The target is an HTH marR-type domain-containing protein.

Target sequence: MLPSQCLCTNLRRAARGVSRFYDGALDGFGINVAQYSLLSNLQRLDQPSISSLAEAMGLDRSTLGRNLRVLEGEGLVRLAEGEDQRNRIVQLTEEGRLRLAAALPAWEAAQQRLIDRLGVEKRETLLALLNELA

Starting minibinder sequence: SRNLRIVSRLEAVLALFRDIGDKPLRNLVTRARTIRIAVEGDPGGELDELIRRTFLSHIEAIRSYAERLAREQGIDTAEARRALDAIEREVQ

Modelled complex:
């Protein structure tokens, strides 16, 4: 099969392949890489508003809301009650914190395997190019 | 260690329901496995309080599951309930 010259097609293909790779590493923890990323951002931002979390992740609020409902149904996050729906705070639960802590070594091992495959220089170049396209 | 013994006892309770095999059970089994991994990765006890609270939450989730099975399917869950009570006493 001849490779496409379209940058969009190539980026989407690469994203699917990289996602499968990380999802494989996380298989035993009942979360995929997108869910891991969301939990990791919640830990880093420490009880952000929904708006702040959406902005940090580059997601619109409806997409984030759907993702949060899935995680809330699994007991990994909770939304704090408040007077303003725009200002609802997103919190990791104890199960969410433990799931993230348990999964972290597997995620780090997957990350290191990609770094080893690409080399540090290519990884840094790739991240810079992806940032220019965002 | 004490935390490894506790997670093993929770796994044994979940094994009583293995023939049911529904999605809620698989989720509870996954939660037990992640607790075990966290316990094994924390020999210094830095996560002990988080693990303790997670044990208590997991116990309640298993108790609720067992109650639903008894109510909806008429399954005898007395052995599981007794085991959960004993585990809870040890965790506290």
């Amino acid at each position: 099969m001849l490779p496409s010259q379209c940058l969009c097609t190539n980026l989407r293909r690469a994203a699917r392949g990289v996602s499968r790779f990380y999802d494989g590493a996380l298989d035993g923890f009942g979360i995929n890489v997108a869910q891991y990323s969301l939990l990791s951002n919640l830990q880093r931002l420490d009880q952000p508003s929904i708006s702040s979390l959406a902005e940090a992740m580059g997601l619109d609020r409806s997409t984030l809301g759907r993702n949060l409902r899935v995680l809330e149904g699994e007991g990994l996050v909770r939304l704090a009650e408040g007077e303003d729906q725009r200002n609802r705070i997103v919190q990791l639960t104890e199960e969410g914190r433990l799931r993230l802590a348990a999964a972290l070594p597997a995620w780090e091992a997957a990350q290191q395997r990609l770094i080893d495959r690409l080399g540090v220089e290519k990884r840094e170049t790739l991240l810079a190019l992806l940032n220019e396209l965002a | 260690s004490r935390n490894l013994r506790i997670v093993s006892r929770l796994e044994a309770v979940l094994a009583l329901f293995r023939d049911i095999g529904d999605k809620p059970l698989r989720n509870l089994v996954t939660r037990a496995r992640t607790i075990r991994i966290a316990v094994e990765g924390d020999p210094g006890g830095e996560l002990d309080e988080l693990i303790r609270r997670t044990f208590l939450s997991h116990i309640e989730a298993i108790r609720s599951y067992a109650e639903r099975l008894a109510r909806e399917q008429g399954i005898d869950t007395a052995e599981a309930r007794r085991a959960l009570d004993a585990i809870e006493r040890e965790v506290q």

The structures and outcomes described here are all computed predictions, and none has been checked by experiment.

## Variant 1: T30L

Looking at T30L, the predicted binding verdict is favorable relative to the starting design. T30, in the binder's second helix, has no consistent contact with the target. Leucine reaches the target's F29 and R99, and binder T34, a turn along the helix, gains contact with target L98. The longer, nonpolar side chain probably suits the surface formed by the phenylalanine ring and the hydrocarbon stem of the arginine. This variant becomes the working design.

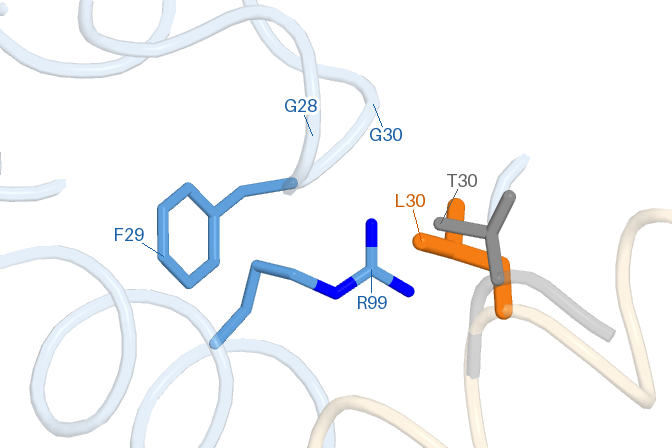
T30L beside target G28, F29, G30 and R99, with the old side chain in gray, the new one in orange and the target's residues in blue. Throughout, dashed lines are the polar contacts of just the one model drawn; the discussion ignores those that don't recur across predictions.

## Variant 2: R33Y and L50I

Predicted binding by the R33Y and L50I variant trails far behind that of the working design. Binder R33, in helix 2, lies against target G28 and hydrogen-bonds to its backbone, while binder L50, in helix 3, rests on target E94, R97 and L98. The variant cannot be placed reliably on the target, so there are no new contacts to read. Either replacement could be responsible, and both are dropped.

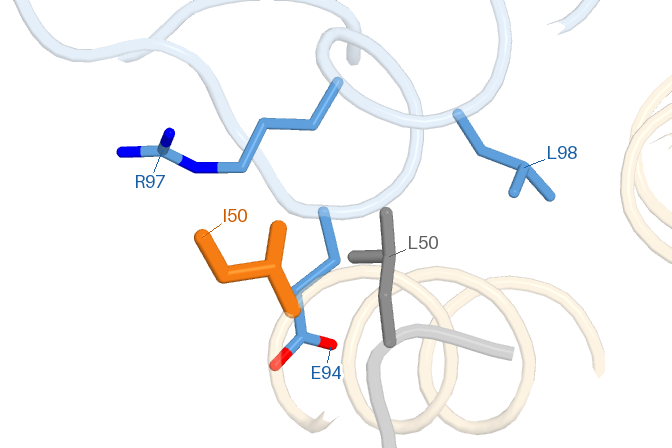
L50I near target E94, R97 and L98, with the variant laid onto the earlier design's pose.

## Variant 3: N27Y

If N27Y is made, binding to the target is expected to be poorer. N27, in binder helix 2, only grazes target E74, whereas tyrosine forms a hydrogen bond to that residue's backbone. Meanwhile, target R99 loses its packing with binder L30 and its hydrogen bond with binder T34. The new bond at the edge of the site apparently does not make up for these losses, and N27 stays.

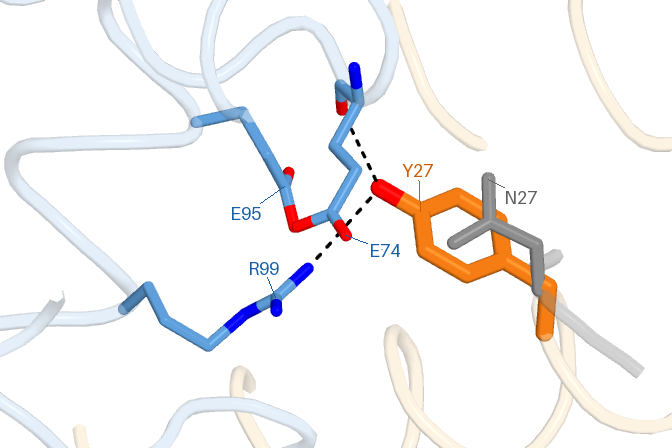
N27Y with target E74, E95 and R99.

## Variant 4: R31W and R53P

The model output for R31W with R53P is impaired binding to the target. Binder R31, in helix 2, forms a salt bridge with target E95, and binder R53, in helix 3, forms one with target E94. Tryptophan still lies against E95 and hydrogen-bonds to the backbone of target E74, but proline hardly reaches E94. Binder L30 gains target G30, while binder T34, I37 and L50 lose contact with target L98, A102 and E94, respectively.

Removing positive charge opposite the glutamates is a plausible cost, as is putting a proline, which has no backbone NH, into a helix. The effects cannot be separated, and neither replacement is kept.

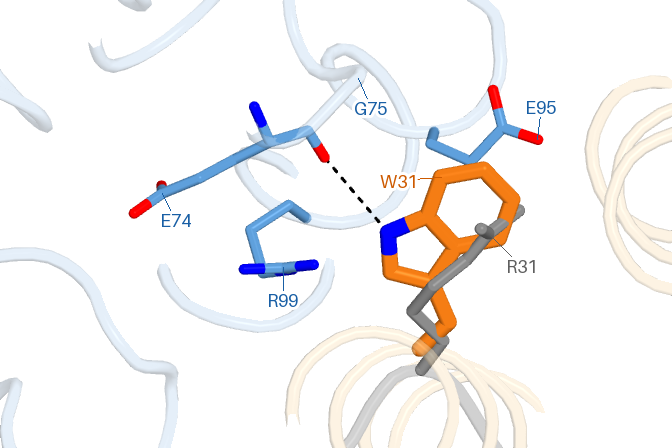
R31W with target E74, G75, E95 and R99.

## Variant 5: T54A

Where T54A is made, this binder's predicted affinity slips. T54, in binder helix 3, sits against target L98, and alanine keeps only a marginal contact there. The smaller side chain probably fills the space beside that leucine less well. The working design keeps T54.

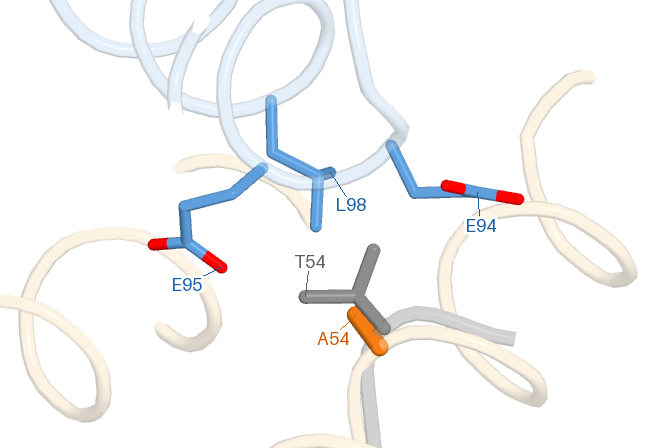
T54A with target E94, E95 and L98.

## Variant 6: L30V

For L30V, the computed binding verdict is unfavorable. Binder L30 covers target F29 and R99, but valine loses F29 and only brushes R99. Valine is nonpolar like leucine but shaped like the original threonine, which suggests that this position needs reach as well as hydrophobicity. L30 stays.

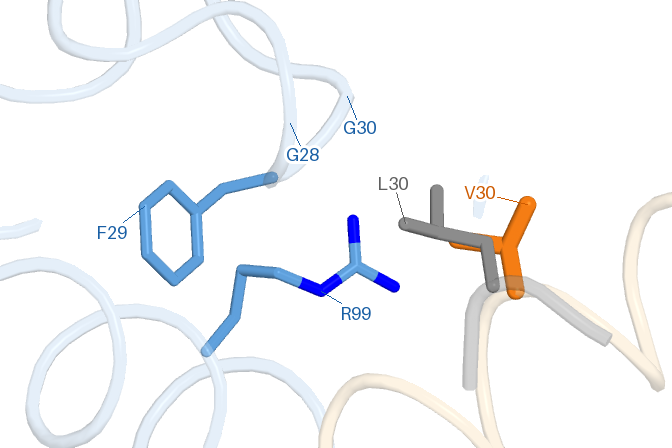
L30V with target G28, F29, G30 and R99.

## Variant 7: R31K and L50H

Modelled binding by the R31K and L50H variant falls far short of the working design's. No trustworthy arrangement of the complex emerges, so it is unclear what becomes of binder R31's salt bridge to target E95, or of binder L50's packing against target E94, R97 and L98. Lysine preserves the charge, whereas histidine puts a polar ring in place of a nonpolar side chain. That makes L50H the likelier cause on chemical grounds, though it is not isolated. Both are discarded.

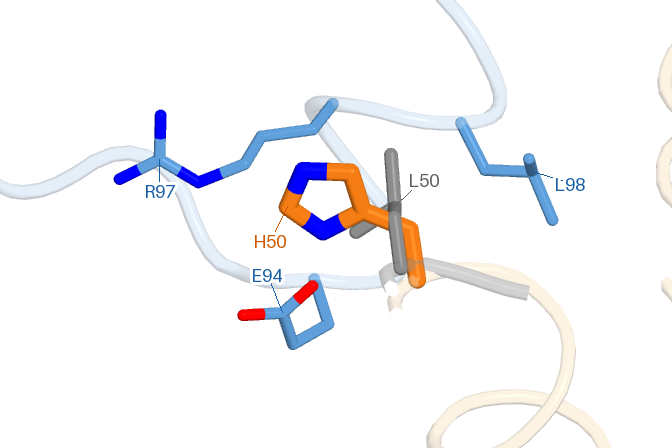
L50H with target E94, R97 and L98.

## Variant 8: T34I and L47Q

If T34I and L47Q are made, binding is predicted to be comparable to the working design's. Binder T34 contacts target L98 and R99 and hydrogen-bonds to the latter. Isoleucine gives up that bond but extends its packing to target F29 and A102, while binder L30 loses R99. In a binder loop, L47 skims target A101, and glutamine skims both A101 and target L98.

Wider nonpolar contact may offset the lost interactions, or one replacement may mask the other. The working design is unchanged.

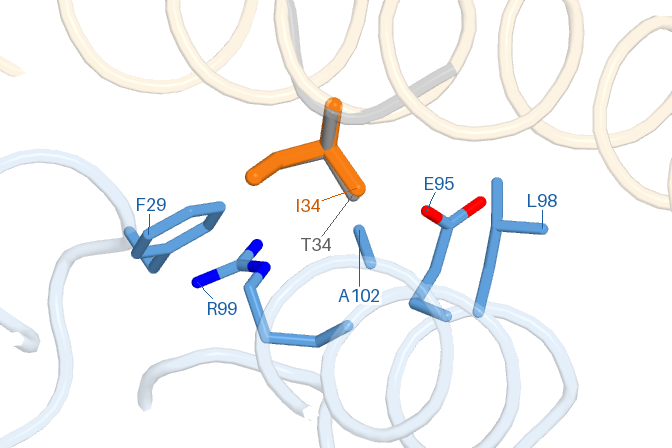
T34I with target F29, E95, L98, R99 and A102.

## Variant 9: R31K and L50G

For R31K with L50G, the model gives severely impaired binding. In the working design, binder R31 pairs with target E95 and binder L50 lies across target E94, R97 and L98; the variant's position on the target is too uncertain to assign contacts. Glycine removes the leucine side chain and tends to destabilize helices, either of which could matter. Every variant so far that alters L50 fares far worse, but each carries another replacement, so R31K cannot be cleared. Neither is carried forward.

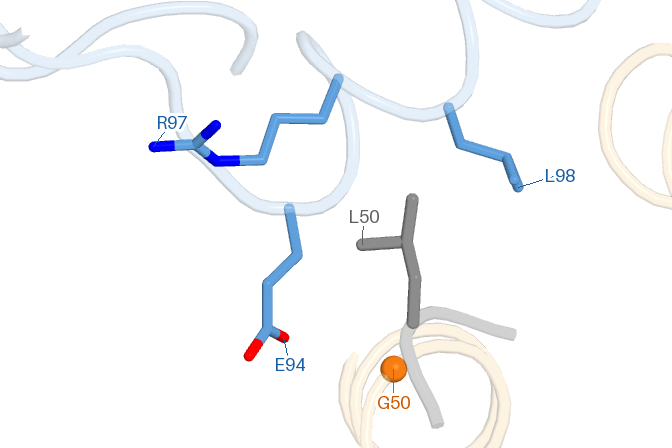
L50G near target E94, R97 and L98, with the variant superimposed on the earlier design's pose.

## Variant 10: T34W

Where T34W is made, the binder's computed affinity climbs. Threonine's contact with target L98 and hydrogen bond to target R99 give way to an indole that lies against target F29, R99 and A102 and hydrogen-bonds to the backbone of target G28. The neighbors adjust: binder R31 gains target L98 and binder A38 gains target A101, while binder L30 loses F29 and R99 and binder R33 loses its bond to G28.

Tryptophan seems to take over work done by L30 and R33, with a net benefit. T34W joins T30L in the working design.

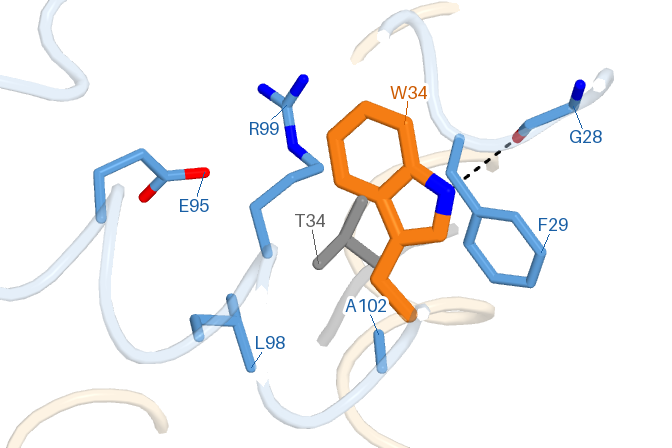
T34W with target G28, F29, E95, L98, R99 and A102.

## Variant 11: L47H

Looking at L47H, the predicted verdict on binding is strongly unfavorable. The binder's loop residue L47 has only a glancing contact with target A101, yet with histidine no dependable binding mode is found. So slight a contact does not explain the loss. Leucine may help support the binder's own structure, and it stays.

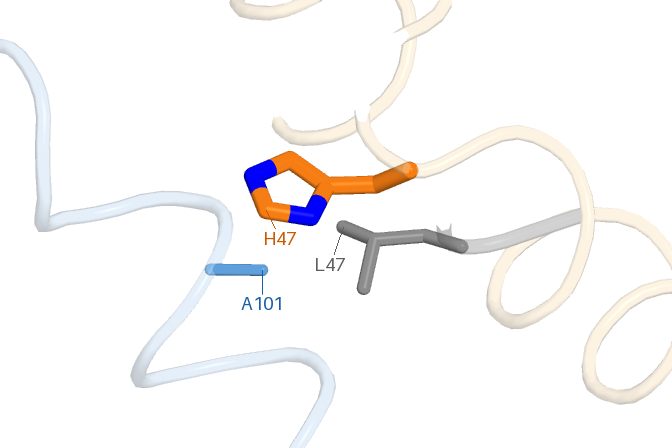
L47H with target A101.

## Variant 12: W34L

Predicted binding by the W34L variant lags far behind that of the working design. Leucine at binder position 34 touches target L98 and A102, but lacks tryptophan's contacts with target F29 and R99 and its hydrogen bond to target G28. Binder R31 also loses L98. Nonpolar character alone appears insufficient here, and leaving the F29 and R99 side of the site uncovered may be the cost. The replacement is not kept.

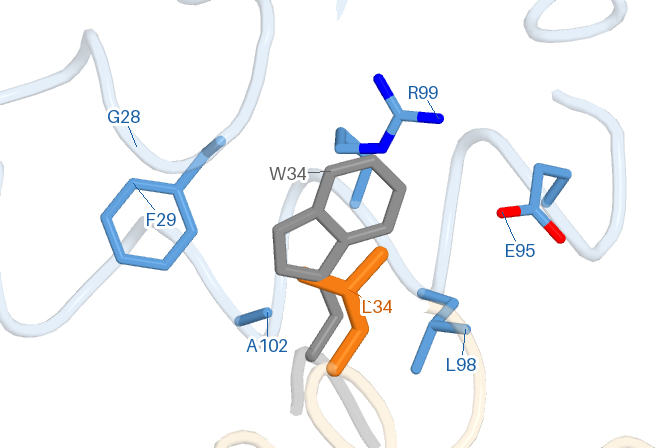
W34L with target G28, F29, E95, L98, R99 and A102.

## Variant 13: R5E and W34I

If R5E and W34I are made, binding to the target is expected to be better. Binder position 5, in helix 1, has no lasting target contact as either arginine or glutamate. At position 34, isoleucine gives up target A102 and the bond to target G28, but holds target F29 and R99 and adds target L98. Binder A38 and L50 also gain L98, while binder R31 loses it and A38 loses target A101.

Isoleucine branches closer to the backbone than leucine, which may let it span F29, L98 and R99. Still, I34 gave no gain over threonine when paired with L47Q, and R5E could act through overall charge or the binder's fold, so the credit cannot be assigned. Both replacements enter the working design.

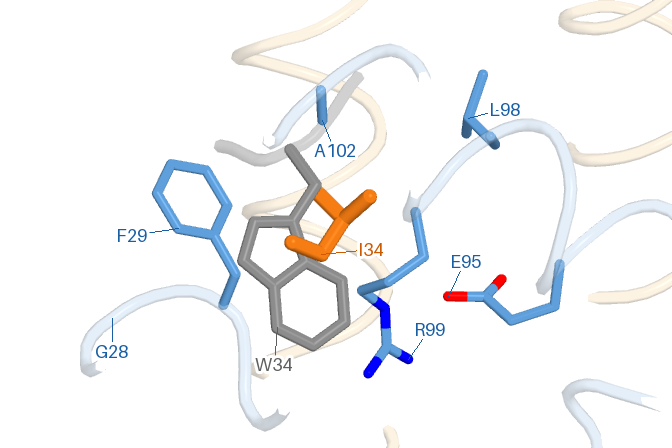
W34I with target G28, F29, E95, L98, R99 and A102.

## Variant 14: I20L and F55M

The model output for I20L with F55M is improved binding to the target. Binder position 20 is in a loop and position 55 is in helix 3, and neither engages the target consistently before or after replacement. The contacts therefore do not explain the gain, although a shift in the binder's internal packing is conceivable. Both replacements are carried forward.

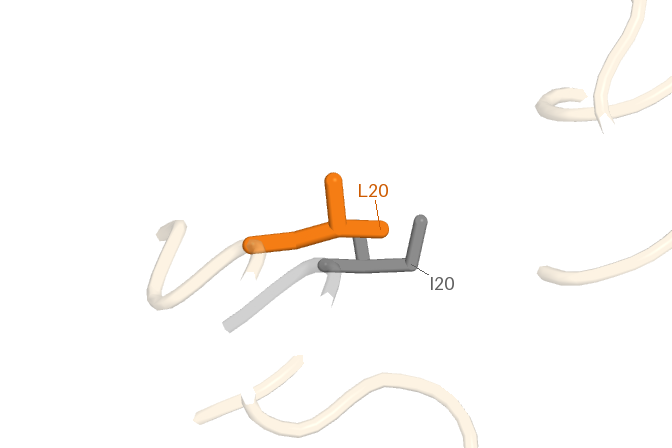
I20L, with no target residue near enough to be drawn.

## Variant 15: R31A and R53E

With R31A and R53E in place, the binder's modelled affinity drops. Alanine loses the salt bridge to target E95 and scarcely meets that residue. Glutamate at binder position 53 finds a salt bridge with target R97, but puts a negative charge near target E94, the arginine's former partner. Binder I37 also loses target A102. As in variant 4, the result suggests that the acidic patch prefers positive partners, without showing which arginine matters more. Both arginines stay.

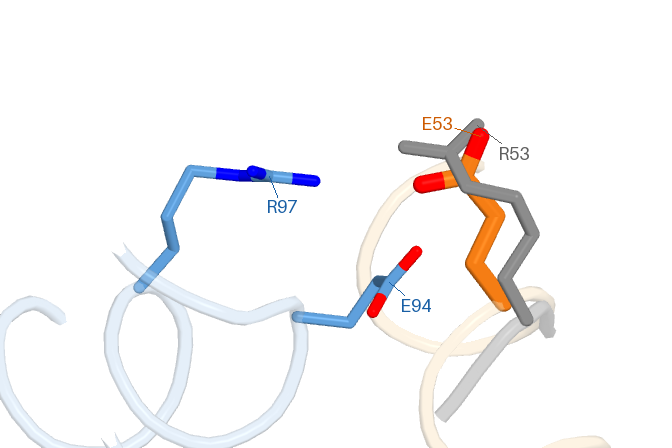
R53E with target E94 and R97.

## Variant 16: L30T

For L30T, the computed binding verdict is unfavorable. In the current working design, binder L30 again rests against target F29 and R99, and returning to threonine leaves only a faint contact with R99. This agrees with variants 1 and 6, and suggests that leucine's reach still matters with isoleucine at position 34. L30 is retained.

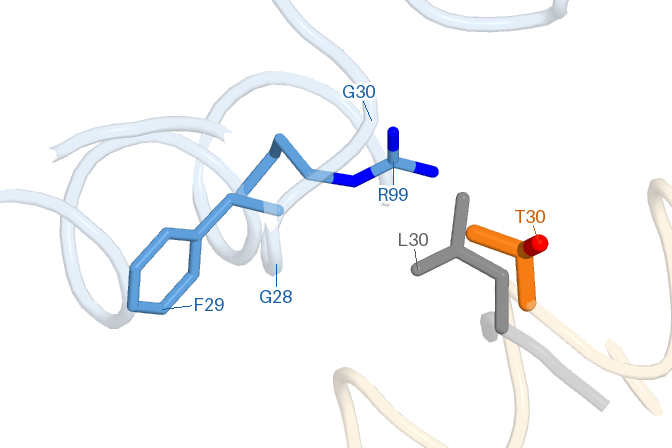
L30T with target G28, F29, G30 and R99.

## Variant 17: T54L

Binding by the T54L variant is predicted to trail the working design's by a wide margin. Binder T54 contacts target L98, whereas leucine also meets target E94 and E95, and binder R33 gains packing against target G28. These added contacts do not by themselves explain the loss. One possibility is that a bulkier nonpolar group crowds the interface and shields the glutamates from water. T54 stays.

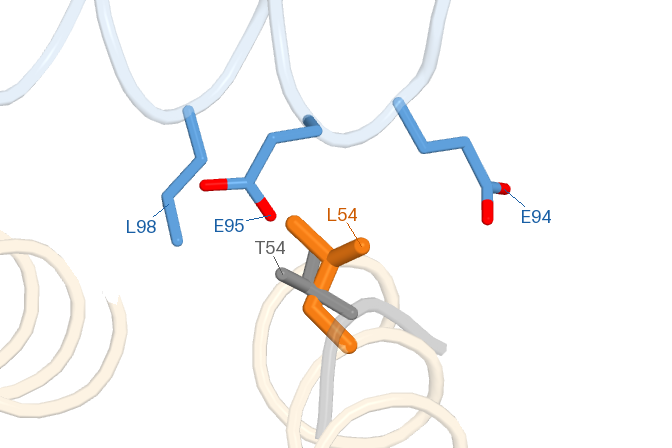
T54L with target E94, E95 and L98.

## Variant 18: T54A

If T54A is made in the current working design, binding is expected to be poorer. Unlike in variant 5, alanine keeps threonine's contact with target L98, but binder L50 loses target E94. With both alanine and leucine disfavored, threonine's intermediate size or its hydroxyl may help seat helix 3 against the target. The replacement is dropped.

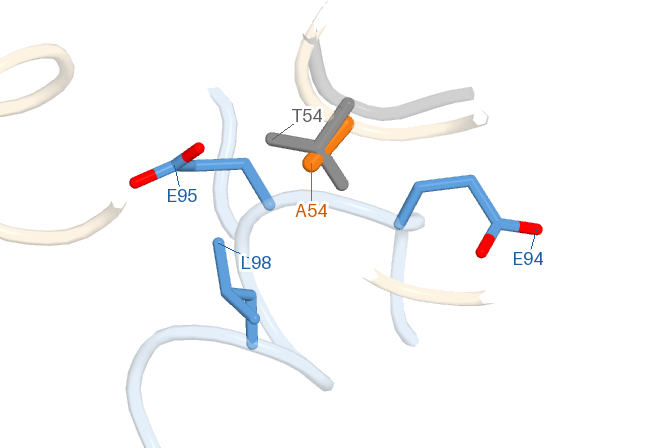
T54A with target E94, E95 and L98.

## The final design and what the target favors

The best design overall is variant 14, which differs from the start by R5E, I20L, T30L, T34I and F55M. Its predicted binding is far better than the starting design's, and its interface is modelled with confidence.

Final sequence: SRNLEIVSRLEAVLALFRDLGDKPLRNLVLRARIIRIAVEGDPGGELDELIRRTMLSHIEAIRSYAERLAREQGIDTAEARRALDAIEREVQ

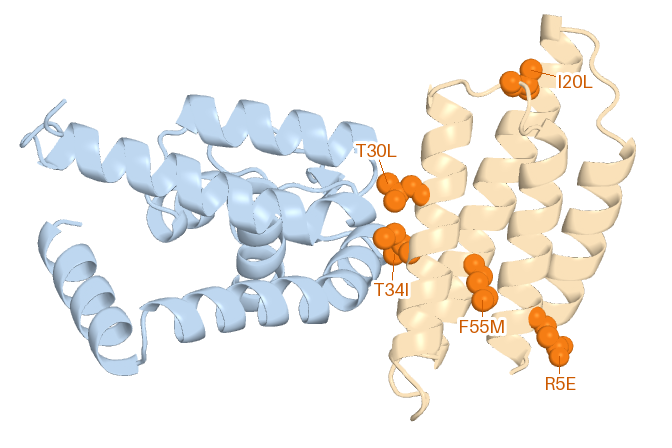
The whole final complex, with the target in pale blue, the binder in pale orange and the side chains that differ from the start as orange spheres.

The predictions favor a binder whose second and third helices cover the target's F29 and L98 with well-fitted, mostly nonpolar side chains. At binder position 30, leucine reaches target F29 and R99 where threonine and valine fall short. Position 34 does best with a side chain that also engages both of these residues: tryptophan does so, as does the final isoleucine, which includes target L98 too. Binder I35, A38, L50 and T54 gather around L98, and binder I37 covers target F29 and A102. Around this patch, the favored design has arginines at 31 and 53 to pair with target E95 and E94, and R33 to hydrogen-bond to the backbone of target G28.

The predictions argue against leucine at binder position 34, alanine or leucine at 54, tyrosine at 27, histidine at 47 and removing R31 and R53 together. They also favor leaving L50 alone, though that evidence comes only from paired replacements. An added contact does not reliably improve predicted binding, and positions with little or no target contact can still change it.